# Mutating a minibinder against a BrnT family toxin

The target is a bacterial BrnT family toxin: MSAFEYDEAKSQANLEKHGISFSDAQAIWADPDALEVQARSEDEPRFLVIGMIGQKHWSAVVTYRGTITRLISVRRSRKSEVYLYES

The starting minibinder is: DPNRLYRFEVSVSAGGKRATFIVETYSRGPDAPVVTYDREGVRREFPSWRAAIRFFRERLRAQ

Folding the sequences together gives this model.
Amino acid sequence: MSAFEYDEAKSQANLEKHGISFSDAQAIWADPDALEVQARSEDEPRFLVIGMIGQKHWSAVVTYRGTITRLISVRRSRKSEVYLYES
Amino acid sequence: DPNRLYRFEVSVSAGGKRATFIVETYSRGPDAPVVTYDREGVRREFPSWRAAIRFFRERLRAQ
């Protein structure tokens, strides 16, 4: 079970912009078929986590600090991301 | 840049089990061919990301 952290102001901005708070987005991690992709390492590696909440696909950008998952942004999955998830 | 190699660490889940592997490709599109390396270092070629993801998920389900 992962612990989460995030900037509360960014969570509220994400809710306004993308329709989901970071608190609610944690449900992505309840998806037993979630997909996680890390791009090639740069200064701070970021991961894209794709999962379903209900009937909707969501994509979260995260970083890790030890065992803690930091949410950076969450939005509805793009078509290409859904295609990867449904493989 | 057509000579740029993209490298991703990918984790898939199925049936409460998880597999992690490396994906290398010269194109970031989901339909581009990819090469994977699993935890044991085994290299595999797939015609697409989807084929790679399907293979590893099916392997998890067969365990």
């Amino acid at each position: 079970m992962s612990a989460f952290e995030y900037d509360e102001a960014k969570s509220q901005a994400n809710l306004e912009k993308h329709g989901i708070s970071f608190s609610d987005a944690q449900a992505i991690w309840a998806d037993p078929d979630a997909l996680e992709v890390q791009a090639r390492s740069e200064d701070e590696p970021r991961f894209l986590v794709i999962g379903m909440i209900g009937q909707k696909h969501w994509s979260a950008v995260v970083t890790y600090r030890g065992t803690i998952t930091r949410l950076i942004s969450v939005r509805r999955s793009r078509k290409s991301e859904v295609y990867l998830y449904e493989s | 840049d057509p000579n740029r190699l993209y490298r991703f660490e990918v984790s898939v889940s199925a049936g409460g089990k998880r597999a992690t592997f490396i994906v290398e490709t010269y194109s970031r599109g989901p339909d581009a061919p990819v090469v994977t390396y699993d935890r044991e270092g085994v290299r595999r070629e797939f015609p697409s990301w989807r084929a790679a993801i399907r293979f590893f998920r099916e392997r998890l389900r067969a365990q």

Every structure and every effect on binding described here comes from a model that predicts complexes and rates their interfaces, not from measurement.

## Round 1: Arg4Phe/Arg57Trp

Arg4Phe/Arg57Trp is predicted to destabilize the complex relative to the starting design, which remains the parent. In that parent, Arg57 on the binder's helix hydrogen-bonds to the backbone of target Asp33, Tyr85 and Ser87, an arrangement tryptophan is unlikely to reproduce. Phe4 removes a positive charge near target Arg40, but the variant cannot be placed reliably, so neither mutation's share is clear.

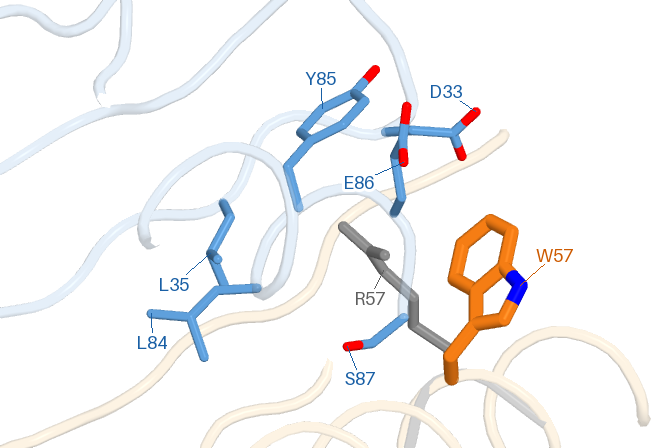
Arg57Trp laid onto the parent's pose near target Asp33, Tyr85 and Ser87, with the old side chain gray, the new one orange and target residues blue. These views use one predicted model apiece and draw its polar contacts as dashes; only those that persist from model to model count as bonds in the text.

## Round 2: Arg4Glu/Ser13Phe

The calculation disfavors Arg4Glu/Ser13Phe. Glutamate should complement target Arg40, yet no dependable binding mode emerges. The parent's Ser13, on its first strand, lies against target Asp33, and a bulky, nonpolar ring may be a poor neighbor there.

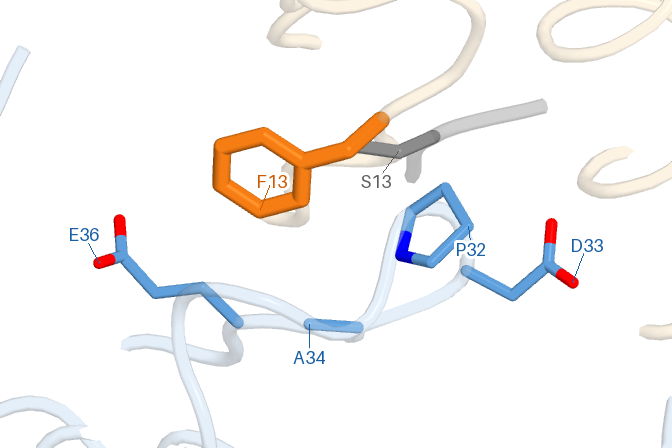
Ser13Phe beside target Pro32, Asp33 and Ala34.

## Round 3: Ser13Thr/Ile53Glu

Ser13Thr/Ile53Glu is inferior to the parent by the score. Binder Ile53 normally rests against target Leu35, Leu84 and Ser87, and burying a charge between leucines is probably costly. Threonine also adds a branch beside target Asp33. The variant's placement is uncertain, and either change could contribute.

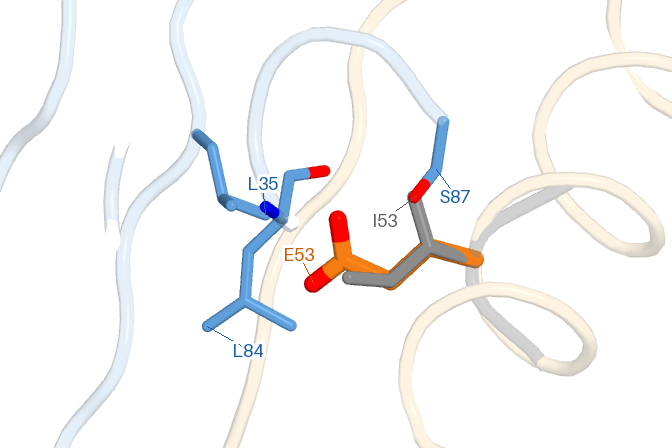
Ile53Glu superimposed on the parent's pose among target Leu35, Leu84 and Ser87.

## Round 4: Arg50His/Arg57Ala

With Arg50His/Arg57Ala, the complex is predicted to be less stable. The parent's Arg50 lies along target Tyr83 and Ser87, and histidine has less reach. Alanine at binder position 57 has no side-chain donor for the target's backbone. Both changes plausibly loosen the helix's hold, though the model offers no trustworthy geometry to check.

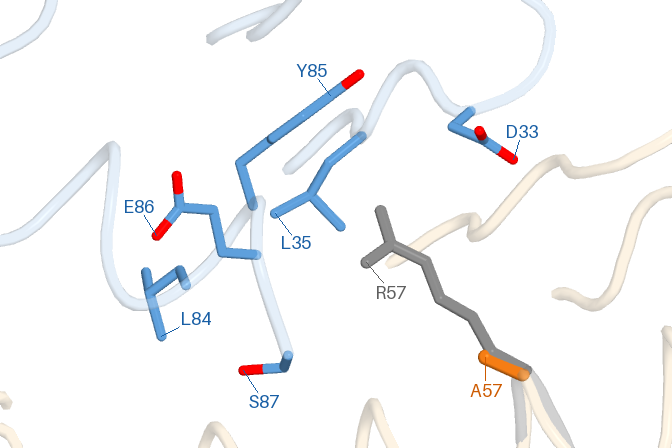
Arg57Ala in the parent's pose, facing target Asp33, Tyr85 and Ser87.

## Round 5: Glu9Asp/Val10Ala

Glu9Asp/Val10Ala is disfavored by the calculation. In the parent, Glu9 pairs backbone to backbone with target Gln38, while binder Val10 meets target Val37. Aspartate and alanine are both shorter and less inclined to form strands, which may explain why the variant finds no well-defined position.

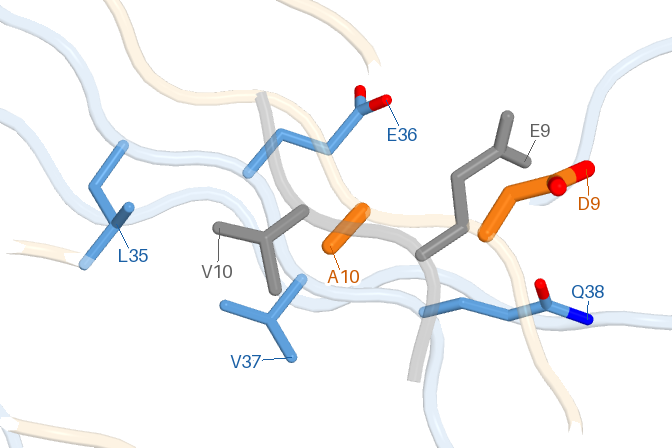
Glu9Asp/Val10Ala opposite target Glu36, Val37 and Gln38.

## Round 6: Pro30Gln/Arg57Thr

By the score, Pro30Gln/Arg57Thr is inferior. The parent's Pro30 only grazes target Leu84, although its ring may stiffen the binder's loop. Threonine can donate a hydrogen bond but is probably too short to bridge target Asp33, Tyr85 and Ser87 as arginine does. The new contacts are unresolved.

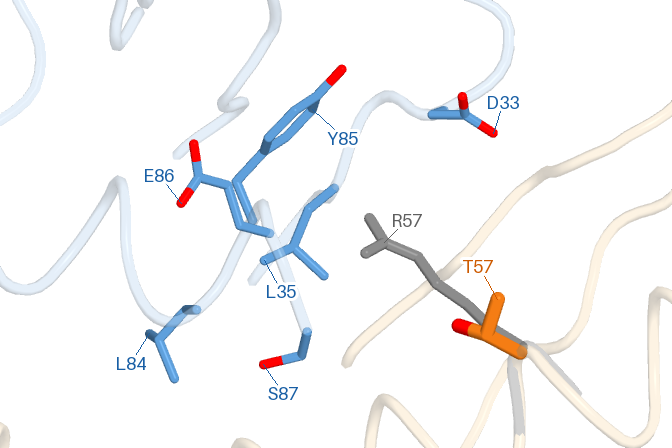
Arg57Thr overlaid on the parent's pose near target Asp33, Tyr85 and Ser87.

## Round 7: Ser11Glu/Arg57Tyr

Ser11Glu/Arg57Tyr is expected to destabilize the complex. Binder Ser11 pairs through its backbone with target Glu36, so glutamate here could bring like charges together. Tyrosine, meanwhile, lacks the spread of donors that binder Arg57 offers the target's backbone. Both readings rest on the parent, since the variant docks ambiguously.

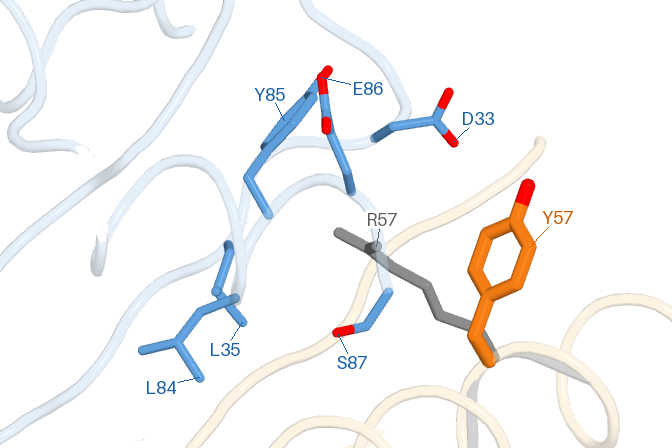
Arg57Tyr placed in the parent's pose beside target Asp33, Tyr85 and Ser87.

## Round 8: Leu5Phe/Ile53Leu

The calculation favors the parent over Leu5Phe/Ile53Leu. Binder Leu5 makes only glancing contact with target Arg40, whereas binder Ile53 fits against target Leu35 and Leu84. Leucine keeps the greasy character but moves the branch, so shape may matter at position 53. Without a reliable complex, the new phenylalanine cannot be excluded as the cause.

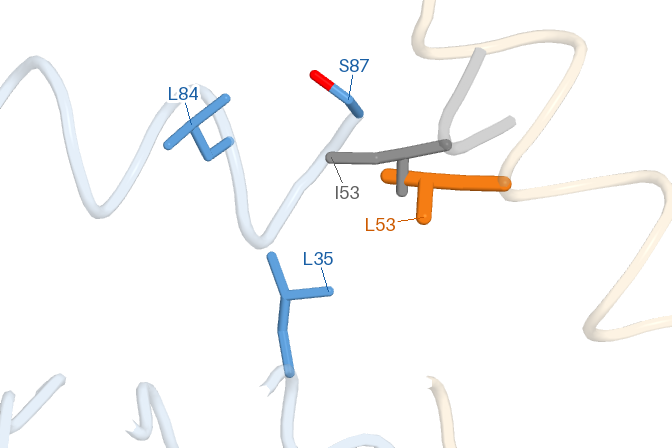
Ile53Leu next to target Leu35, Leu84 and Ser87.

## Round 9: Ser27Asp/Val34Ala

Ser27Asp/Val34Ala is predicted to stabilize the complex greatly, and it becomes the parent. Neither binder position, 27 in a loop or 34 on the third strand, touches the target consistently before or after.

The differences appear elsewhere. Binder Glu9 gains a hydrogen bond from its backbone to target Gln38, while coming close to the like charge of target Glu36, and binder Pro30 settles against target Tyr83. The mutations may adjust how the binder presents these residues, but the contacts do not explain so large a gain.

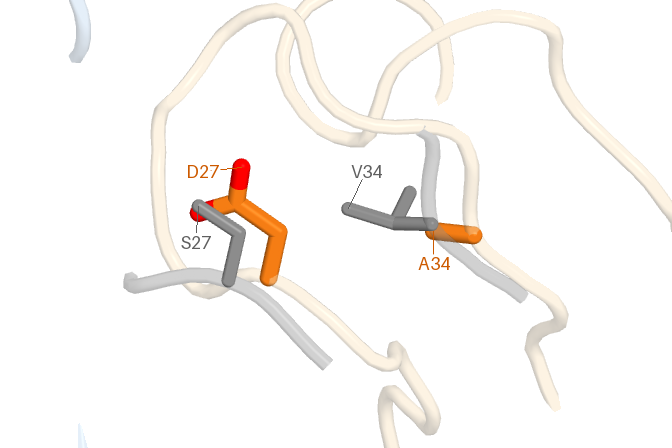
Ser27Asp/Val34Ala, with no target residue near enough to draw.

## Round 10: Ser11Asn/Trp49Leu

Ser11Asn/Trp49Leu is superior to the new parent by the score, and both mutations are carried forward. Binder Asn11 keeps the backbone pairing with target Glu36 and adds a side-chain hydrogen bond to it, an amide being a natural partner for a carboxylate. On the binder's helix, Leu49 retains tryptophan's contact with target Leu84 but no longer reaches Val37.

The surroundings shift too. Binder Pro30 now meets target Ser80, binder Arg50 meets target Leu84, and binder Arg4 is again near target Arg40. Binder Ala14 loses its backbone bond to target Pro32, and binder Asp31 lets go of target Tyr83. Neither mutation can be credited alone.

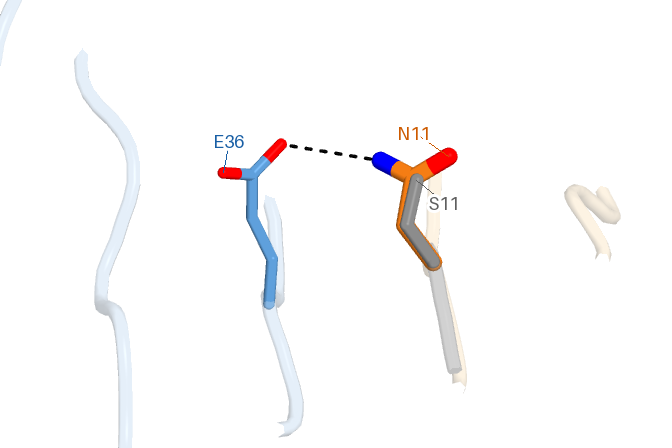
Ser11Asn alongside target Glu36.

## Round 11: Asn11Pro/Ser13Asn

Asn11Pro/Ser13Asn is strongly disfavored by the calculation. Proline has no backbone amide hydrogen and probably disrupts the pairing with target Glu36. The parent's Ser13 bonds to the backbone of target Ala34 through both its backbone and its hydroxyl, a close fit that asparagine may upset. The model no longer settles on a binding mode.

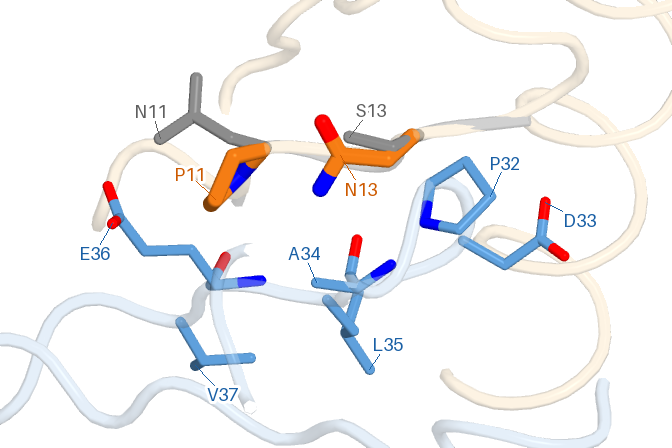
Asn11Pro/Ser13Asn laid onto the parent's pose along target Pro32 through Val37.

## Round 12: Ser13Tyr/Arg57Asn

A large destabilization is predicted for Ser13Tyr/Arg57Asn. Tyrosine likely holds its hydroxyl too far out to replace serine's bond to target Ala34, and asparagine lacks arginine's reach toward target Asp33, Tyr85 and Ser87. Where this variant would sit is unclear.

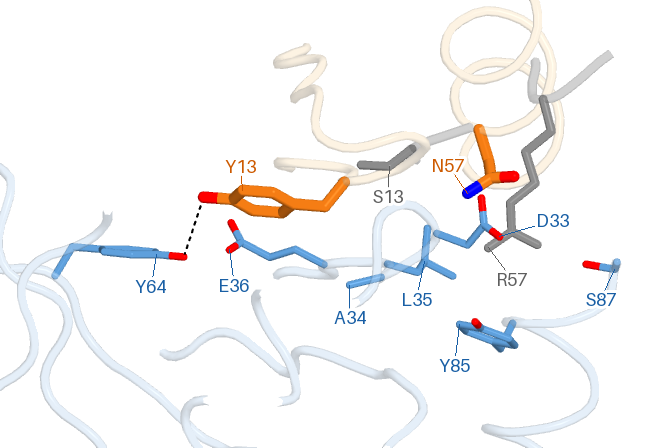
Ser13Tyr/Arg57Asn with target Asp33, Ala34, Tyr85 and Ser87.

## Round 13: Ser13Asp/Arg50Trp

Ser13Asp/Arg50Trp is far inferior by the score. The binder adopts a different pose, in which its Asp13 has no lasting target contact, perhaps because target Asp33 repels it. Where binder Arg50 lay against target Tyr83 and Leu84, tryptophan touches target Leu48, Ile50, Glu81 and Leu84 and hydrogen-bonds to Glu81. One well-surrounded side chain does not guarantee a better interface.

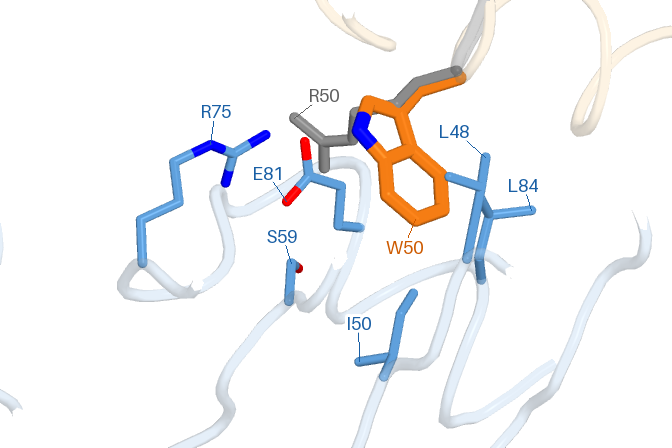
Arg50Trp near target Leu48, Ile50, Glu81 and Leu84, with the parent laid onto the new pose.

## Round 14: Ile53Leu/Arg57Ala

The calculation heavily disfavors Ile53Leu/Arg57Ala. These binder positions lie a helical turn apart, so reshaping the side chain facing target Leu35 and Leu84 while deleting arginine's hydrogen bonds may undermine one continuous patch. No credible placement is found, and the two effects remain entangled.

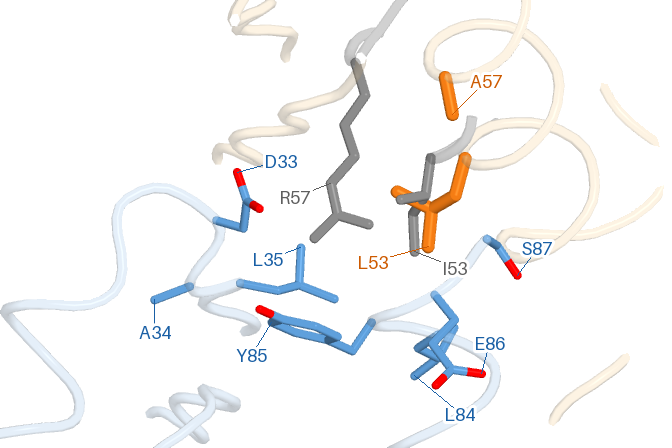
Ile53Leu/Arg57Ala near target Asp33, Leu35, Leu84 and Ser87.

## Round 15: Arg4Glu/Phe8Tyr

Arg4Glu/Phe8Tyr leaves predicted stability essentially unchanged, so the parent stays. Binder Glu4 turns a like-charge encounter with target Arg40 into a salt bridge, and binder Tyr8 leans on target Val37 just as phenylalanine does.

Elsewhere, binder Arg50 gains hydrogen bonds to target Ser87 and the Tyr83 backbone but leaves Leu84, and binder Pro30 leaves target Ser80. These shifts may cancel, or a salt bridge between loops may simply be worth little.

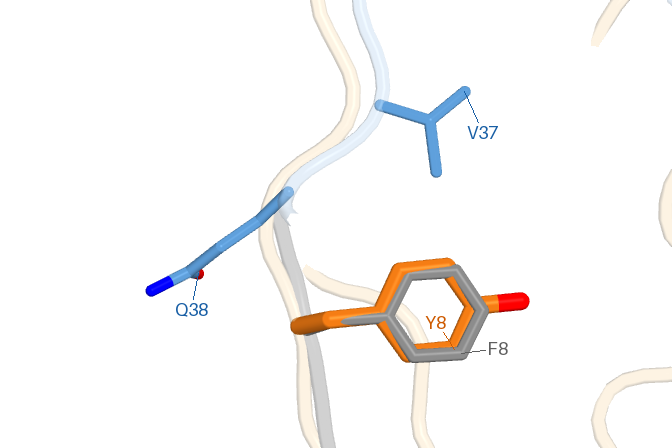
Phe8Tyr beside target Val37 and Gln38.

## Round 16: Ile53Val/Arg57His

Ile53Val/Arg57His is predicted to destabilize the complex sharply. Valine offers less surface to target Leu35 and Leu84, and histidine, shorter than arginine and usually neutral, probably cannot maintain the bonds to the target's backbone. The modelled complex is too uncertain to confirm either idea.

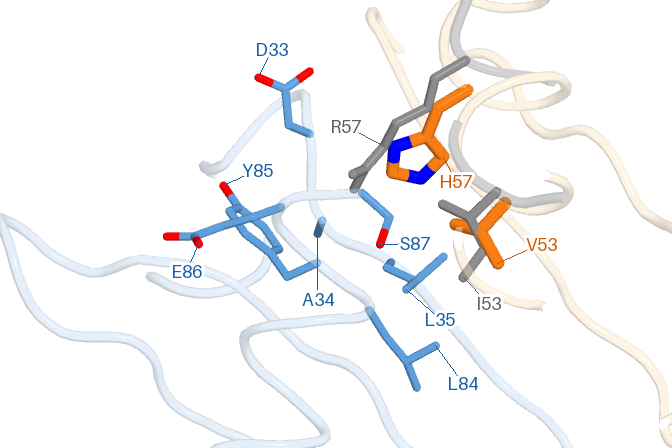
Ile53Val/Arg57His with target Asp33, Leu35, Leu84 and Tyr85.

## The final design

The best design overall is the parent from round 10, Ser11Asn/Ser27Asp/Val34Ala/Trp49Leu. It is far superior to the start by the score, and its interface is predicted with confidence.

Its sequence is: DPNRLYRFEVNVSAGGKRATFIVETYDRGPDAPAVTYDREGVRREFPSLRAAIRFFRERLRAQ

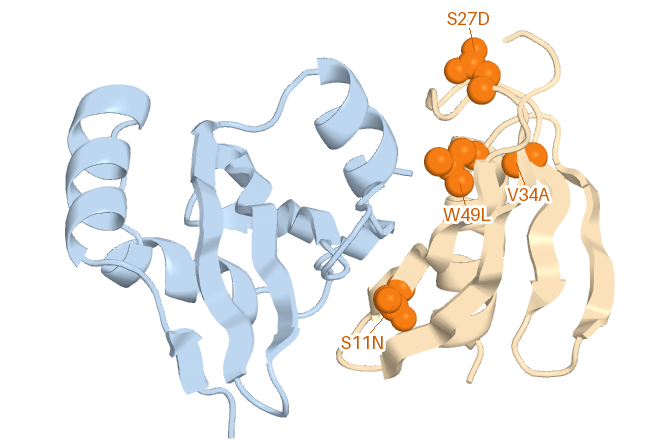
The final complex, with the target pale blue, the binder pale orange and the side chains of Ser11Asn/Ser27Asp/Val34Ala/Trp49Leu as orange spheres.

## What this target wants from a binder

The predictions favor a binder strand that pairs with the target's backbone from Ala34 to Gln38. Nonpolar side chains at binder positions 8, 10 and 12 cover target Leu35 and Val37, binder Asn11 and Arg18 complement target Glu36, and a small serine at position 13 bonds to target Ala34.

On the binder's helix, they favor isoleucine at 53 against target Leu35 and Leu84, supported by binder Leu49 and Arg50, and a long, donor-rich arginine at 57 linking target Asp33 to Tyr85 and Ser87. Every variant altering position 13, 53 or 57 is disfavored, although always with a second mutation present. Away from the interface, binder Asp27 and Ala34 are strongly favored as a pair, for reasons that remain unclear.

The calculations argue against poor strand formers in the pairing segment, acidic residues facing the target's acids or leucines, extra bulk at position 13, and shorter or aromatic replacements for binder Arg57.